Designing a minibinder against a DUF448 domain-containing protein

A phenylalanine sits in a loop of the target, a large aromatic ring at a site otherwise rich in arginine, lysine and small polar residues. The target is a DUF448 domain-containing protein from the Terrabacteria group, possibly one domain of it, and the binder is a helical miniprotein of 81 residues. Nothing here has been assayed: every structure and every effect on binding is a model's prediction.

Target sequence: MDEQKIIRKCTACSKELSRDKLIKITVNNQKEVEIMPDSKFFGRSAYICKDIDCIEKAFKKGRIFKILKIKQDETLKEKIRAVLEN

Starting binder: MRDMIIELKQNQSLKTAARQVRKLRRMRRRLKKEIGKSDIGRKFLDDLEVLIDGLKNADSDEQVKNTANALISLMENQLAQ

Each variant carries one mutation in the binder and is compared with the parent sequence, meaning the best design so far.

1. Does glycine 54 to tyrosine strengthen or weaken the complex with the target? Result: It is predicted to weaken it greatly. Gly54, in the binder's third helix, lies just within reach of the target's Gly43 and Arg44. With tyrosine there, the model finds no convincing way to dock the binder. Glycine lets a helix approach its partner closely, and a bulky ring probably has no room. Gly54 stays.

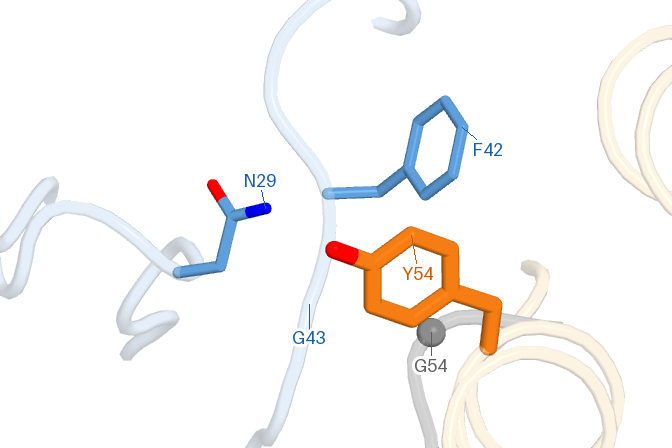
Glycine 54 to tyrosine near Asn29, Phe42 and Gly43, with the old side chain in gray, the new one in orange and the target's residues in blue. In every panel, a dashed line is a polar contact in that particular model; the text goes by what most predictions agree on, which may be fewer bonds.

2. Is the glutamate 49 to arginine variant a stronger binder than the parent sequence? Result: No, it is predicted to be far weaker. Glu49, also in the third helix, forms salt bridges with the target's Arg44 and Lys69. The variant has no reliable modelled placement. Reversing the charge likely turns attraction to these basic residues into repulsion, so glutamate is kept.

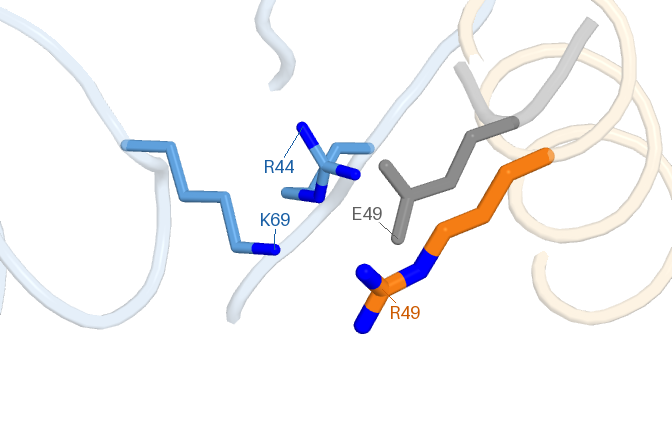
Glutamate 49 to arginine, with the target's Arg44 and Lys69.

3. What happens to binding if we go with alanine 58 to glycine? Result: Predicted binding gets much weaker. Ala58 lies in the loop between the binder's third and fourth helices, where its backbone hydrogen-bonds to the target's Arg8. Glycine could make the same bond, yet the modelled complex becomes uncertain. Its extra flexibility may unsettle the loop that presents that backbone. The mutation is dropped.

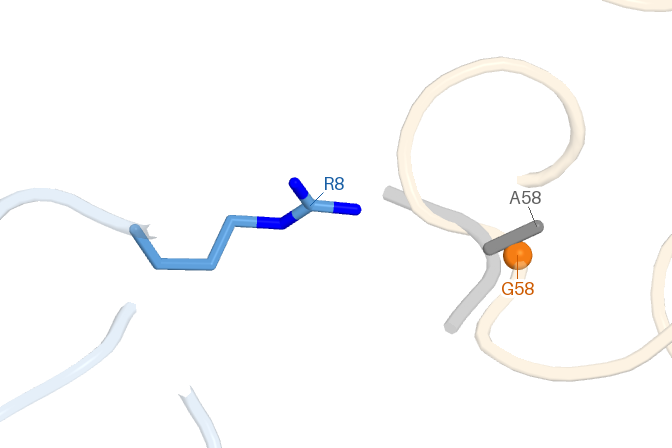
Alanine 58 to glycine, with the target's Arg8.

4. Is the glycine 54 to lysine variant a weaker or stronger partner for the target? Result: Much weaker, the prediction suggests. Glycine's light contact with the target's Gly43 and Arg44 again gives way to a complex that cannot be modelled with confidence. Lysine brings a positive charge near Arg44, but uncharged tyrosine fares badly too, so crowding is the simpler inference. Gly54 remains.

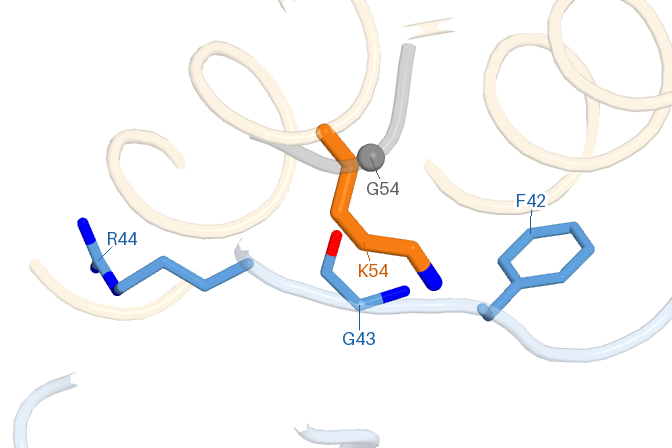
Glycine 54 to lysine, with the target's Phe42, Gly43 and Arg44.

5. Does aspartate 47 to asparagine strengthen or weaken the complex? Result: It does neither, by prediction. Asp47, in the third helix, rests against Asn29 in a target loop, and asparagine does the same. The two side chains have nearly the same shape, so this contact seems not to need a charge. The parent sequence is unchanged.

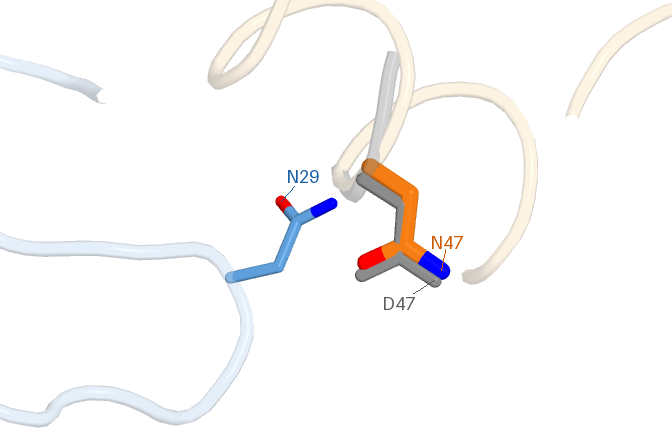
Aspartate 47 to asparagine, with the target's Asn29.

6. Is the leucine 51 to glutamate variant a stronger binder than the parent sequence? Result: No, far weaker in the model. Leu51 extends from the third helix to meet the ring of the target's Phe42. With glutamate, no dependable binding arrangement emerges. A carboxylate is costly to pull out of water, and an aromatic ring probably offers little in return. Leucine stays.

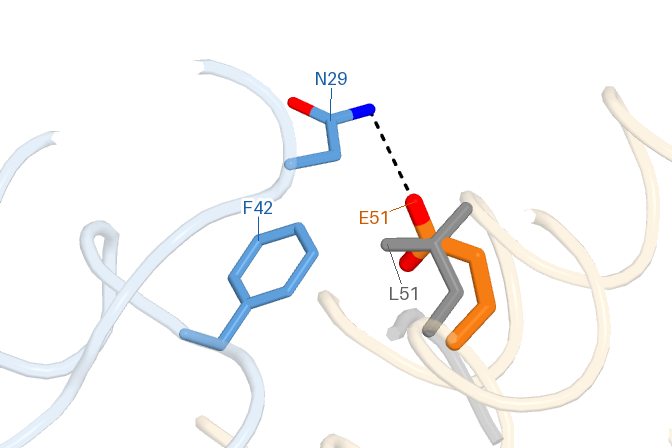
Leucine 51 to glutamate, with the target's Asn29 and Phe42.

7. What happens to binding if we go with alanine 70 to valine? Result: It is expected to get weaker. Ala70, in the fourth helix, touches the target's Phe42, and so does valine, so the contacts alone do not explain the loss. The branched side chain may fit the space less well, and valine is also less suited to a helix than alanine. Ala70 is retained.

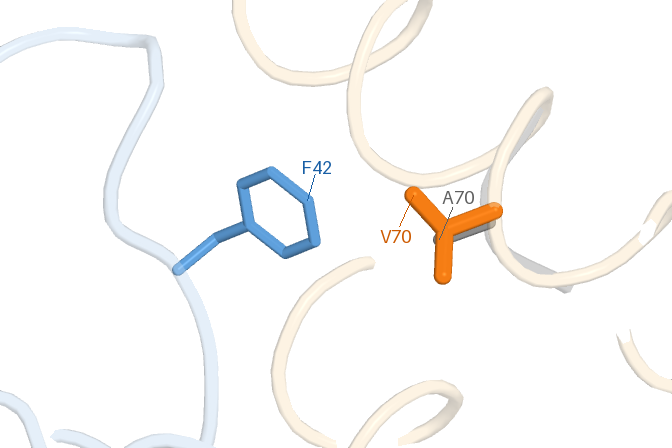
Alanine 70 to valine, with the target's Phe42.

8. Is the glutamine 63 to asparagine variant a weaker or stronger partner for the target? Result: Stronger, it appears from the model. Gln63, early in the fourth helix, lies against the target's Ser39 and hydrogen-bonds to Lys24 and the backbone of Phe41. Asparagine keeps the Ser39 contact and trades those bonds for one to the Ser39 backbone. Its amide may be better placed for this target loop. The variant becomes the parent sequence.

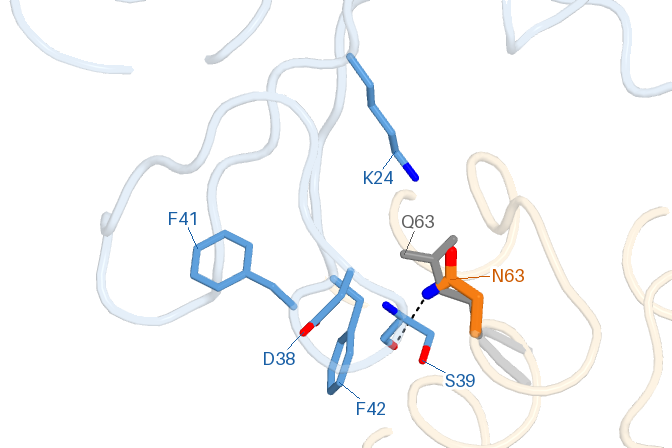
Glutamine 63 to asparagine, with the target's Lys24, Ser39, Phe41 and Phe42.

9. Does leucine 51 to asparagine strengthen or weaken the complex? Result: It weakens the computed complex. In this parent sequence Leu51 meets both Asn29 and Phe42 of the target, whereas asparagine only grazes Phe42. Neighbouring contacts go too: the binder's Asp47 leaves Asn29, its Val50 leaves Gly43, and its Gly54 loses a backbone hydrogen bond with Gly43. In this background the helix seems to sit less snugly, and leucine is kept.

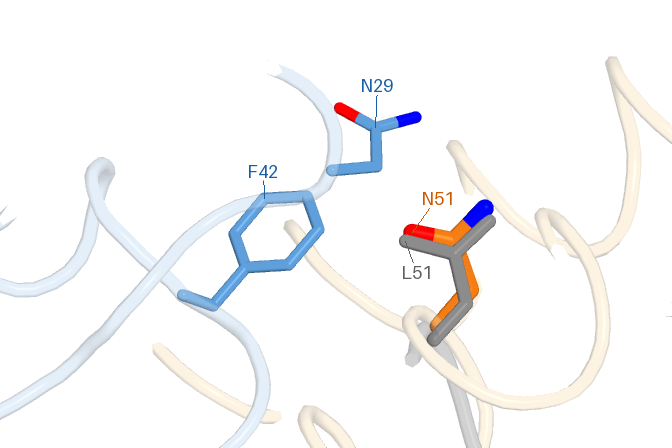
Leucine 51 to asparagine, with the target's Asn29 and Phe42.

10. Is the leucine 14 to phenylalanine variant a stronger binder than the parent sequence? Result: No, it is predicted to be weaker. Leu14, in the second helix, only brushes the target's Ile6, while phenylalanine makes fuller contact with it. That gain does not account for the outcome; perhaps the ring disturbs the binder's own packing. Leu14 stays.

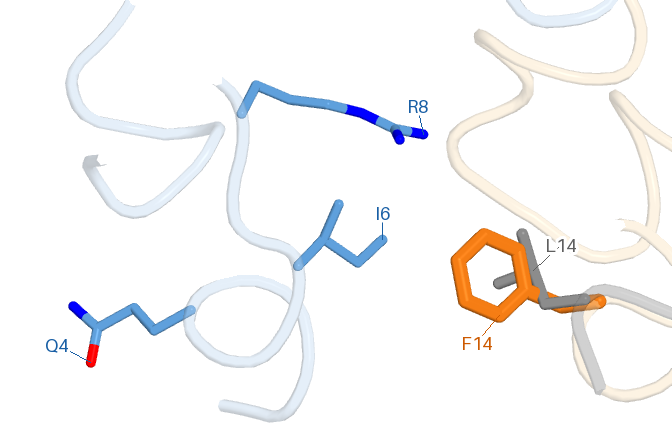
Leucine 14 to phenylalanine, with the target's Gln4, Ile6 and Arg8.

11. What happens to binding if we go with threonine 67 to valine? Result: Predicted binding improves. Both residues lean from the fourth helix onto the target's Phe42. Valine has threonine's shape with a methyl in place of the hydroxyl, which likely suits the nonpolar ring better. Elsewhere, the binder's Ser60 gains contact with the target's Glu3, its Leu51 leaves Asn29, and its Asp59 loses a hydrogen bond to Tyr47. Val67 joins Asn63 in the parent sequence.

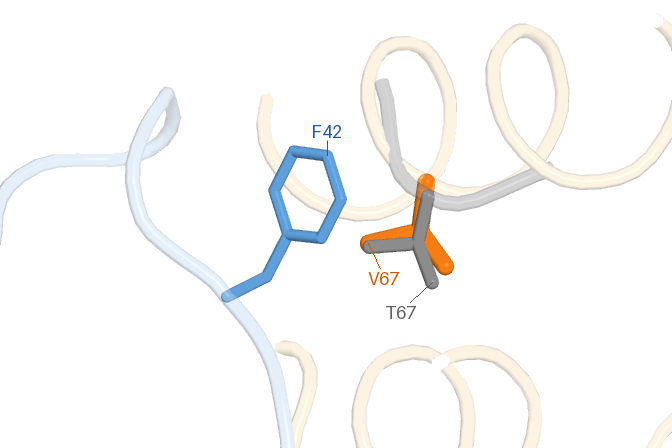
Threonine 67 to valine, with the target's Phe42.

12. With Val67 in place, is the leucine 51 to asparagine variant a weaker or stronger partner for the target? Result: Apparently neither, in the model. Asparagine gives up leucine's contact with the target's Phe42 and hydrogen-bonds to Asn29 instead. That bond may offset the loss, or Val67 may cover the ring well enough to make leucine less necessary. Comparison with variant 9 shows that one mutation can fare differently in different backgrounds. With no gain, Leu51 remains.

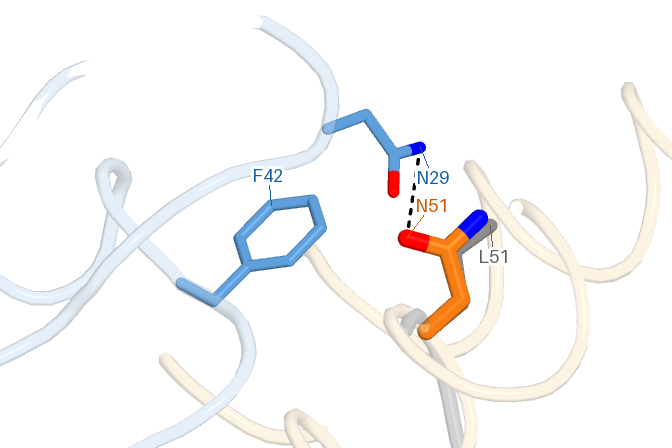
Leucine 51 to asparagine, with the target's Asn29 and Phe42.

13. Does asparagine 63 to glutamate strengthen or weaken the complex? Result: Neither, as computed. Glutamate still touches the target's Ser39 but exchanges the hydrogen bond to its backbone for a salt bridge with Lys24. The binder's Asp59 also regains its bond to the target's Tyr47. The exchange seems to be an even one. Since glutamate is as long as glutamine, shortness alone is unlikely to explain asparagine's earlier advantage. Asn63 is kept.

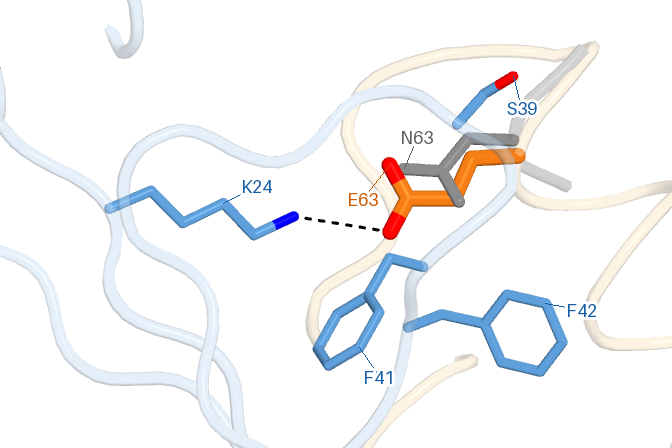
Asparagine 63 to glutamate, with the target's Lys24, Ser39, Phe41 and Phe42.

14. Is the aspartate 59 to asparagine variant a stronger binder than the parent sequence? Result: Yes, it is predicted to be stronger. Asp59, in the loop before the fourth helix, forms salt bridges with the target's Arg8, Arg19 and Lys24. Asparagine gives these up, hydrogen-bonds to Arg8 and still rests against Arg19. The contacts do not explain the gain, though a neutral amide may be cheaper to draw out of water. Asn59 is carried forward.

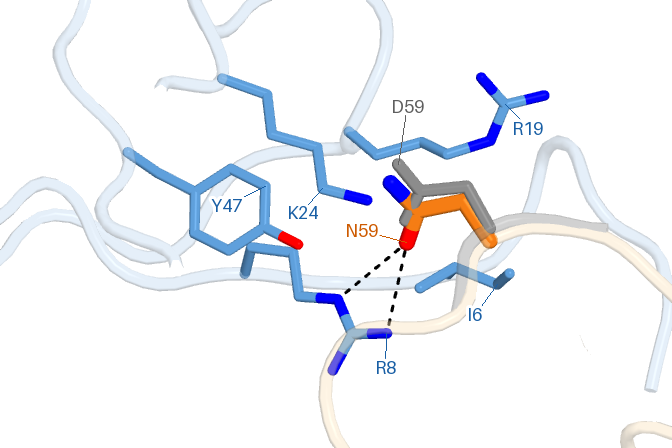
Aspartate 59 to asparagine, with the target's Arg8, Arg19, Lys24 and Tyr47.

15. What happens to binding if we go with leucine 51 to isoleucine? Result: Nothing really; predicted binding is roughly unchanged. Isoleucine meets the target's Phe42 as leucine does, although the binder's Glu49 loses its salt bridge with the target's Arg44. A nonpolar side chain of the same size apparently serves the ring about as well. The parent sequence keeps leucine.

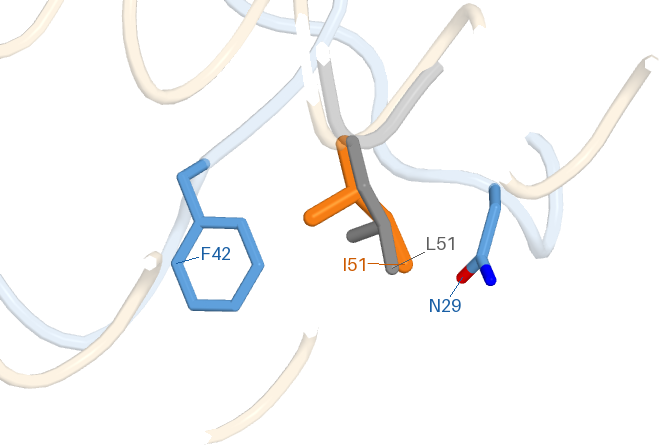
Leucine 51 to isoleucine, with the target's Asn29 and Phe42.

16. Is the alanine 58 to tyrosine variant a weaker or stronger partner for the target? Result: Far weaker, it appears from the prediction. Alanine's backbone bonds to the target's Arg8, but with tyrosine the model cannot settle on a bound arrangement. Both removing and enlarging the side chain fare badly, which suggests that the loop needs a particular shape and has little spare room. Ala58 stays.

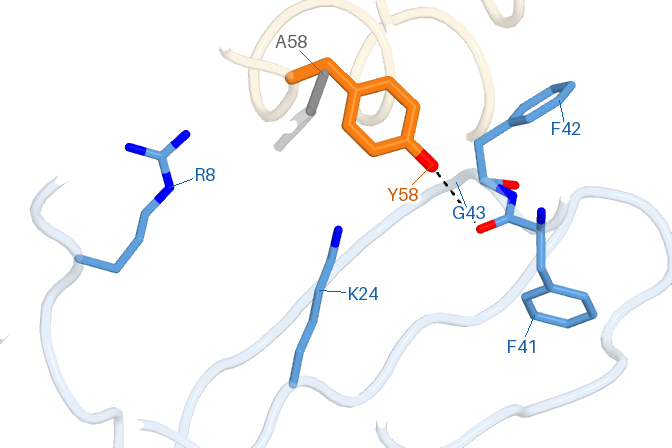
Alanine 58 to tyrosine, with the target's Arg8, Lys24, Phe41, Phe42 and Gly43.

The best design overall is variant 14, which combines glutamine 63 to asparagine, threonine 67 to valine and aspartate 59 to asparagine. Its interface is modelled with confidence, and it is predicted to bind far better than the starting design.

Final binder: MRDMIIELKQNQSLKTAARQVRKLRRMRRRLKKEIGKSDIGRKFLDDLEVLIDGLKNANSDENVKNVANALISLMENQLAQ

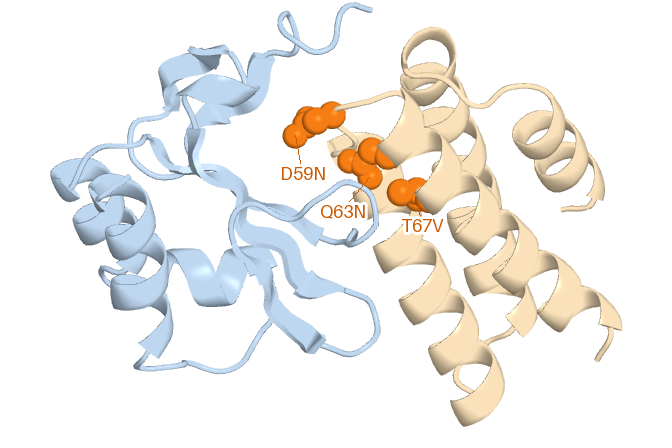
The whole final complex, with the target in pale blue, the binder in pale orange and the side chains that differ from the start as orange spheres.

What does this target want from a binder? Around its Phe42, the predictions favor closely fitted nonpolar side chains: valine at binder position 67, alanine at 70, and leucine or isoleucine at 51. Asparagine at 51 is tolerated only in the background with Val67. Near the target's Gly43 they favor glycine at 54, and opposite its Arg44 and Lys69, glutamate at 49. The binder's Asp53 also pairs with Arg44, but is never varied here.

Facing the target's Arg8, Arg19, Lys24 and Tyr47, the predictions favor alanine at binder position 58 and neutral asparagine at 59, alongside backbone hydrogen bonds from the binder's untested Lys56 and Asn57. By the target's Ser39, asparagine or glutamate serves at 63, flanked by the binder's Glu62 and Asn66, also untested. The predictions disfavor large side chains at 54, glycine or tyrosine at 58, a positive charge at 49, a negative charge at 51, and extra bulk at 14 or 70.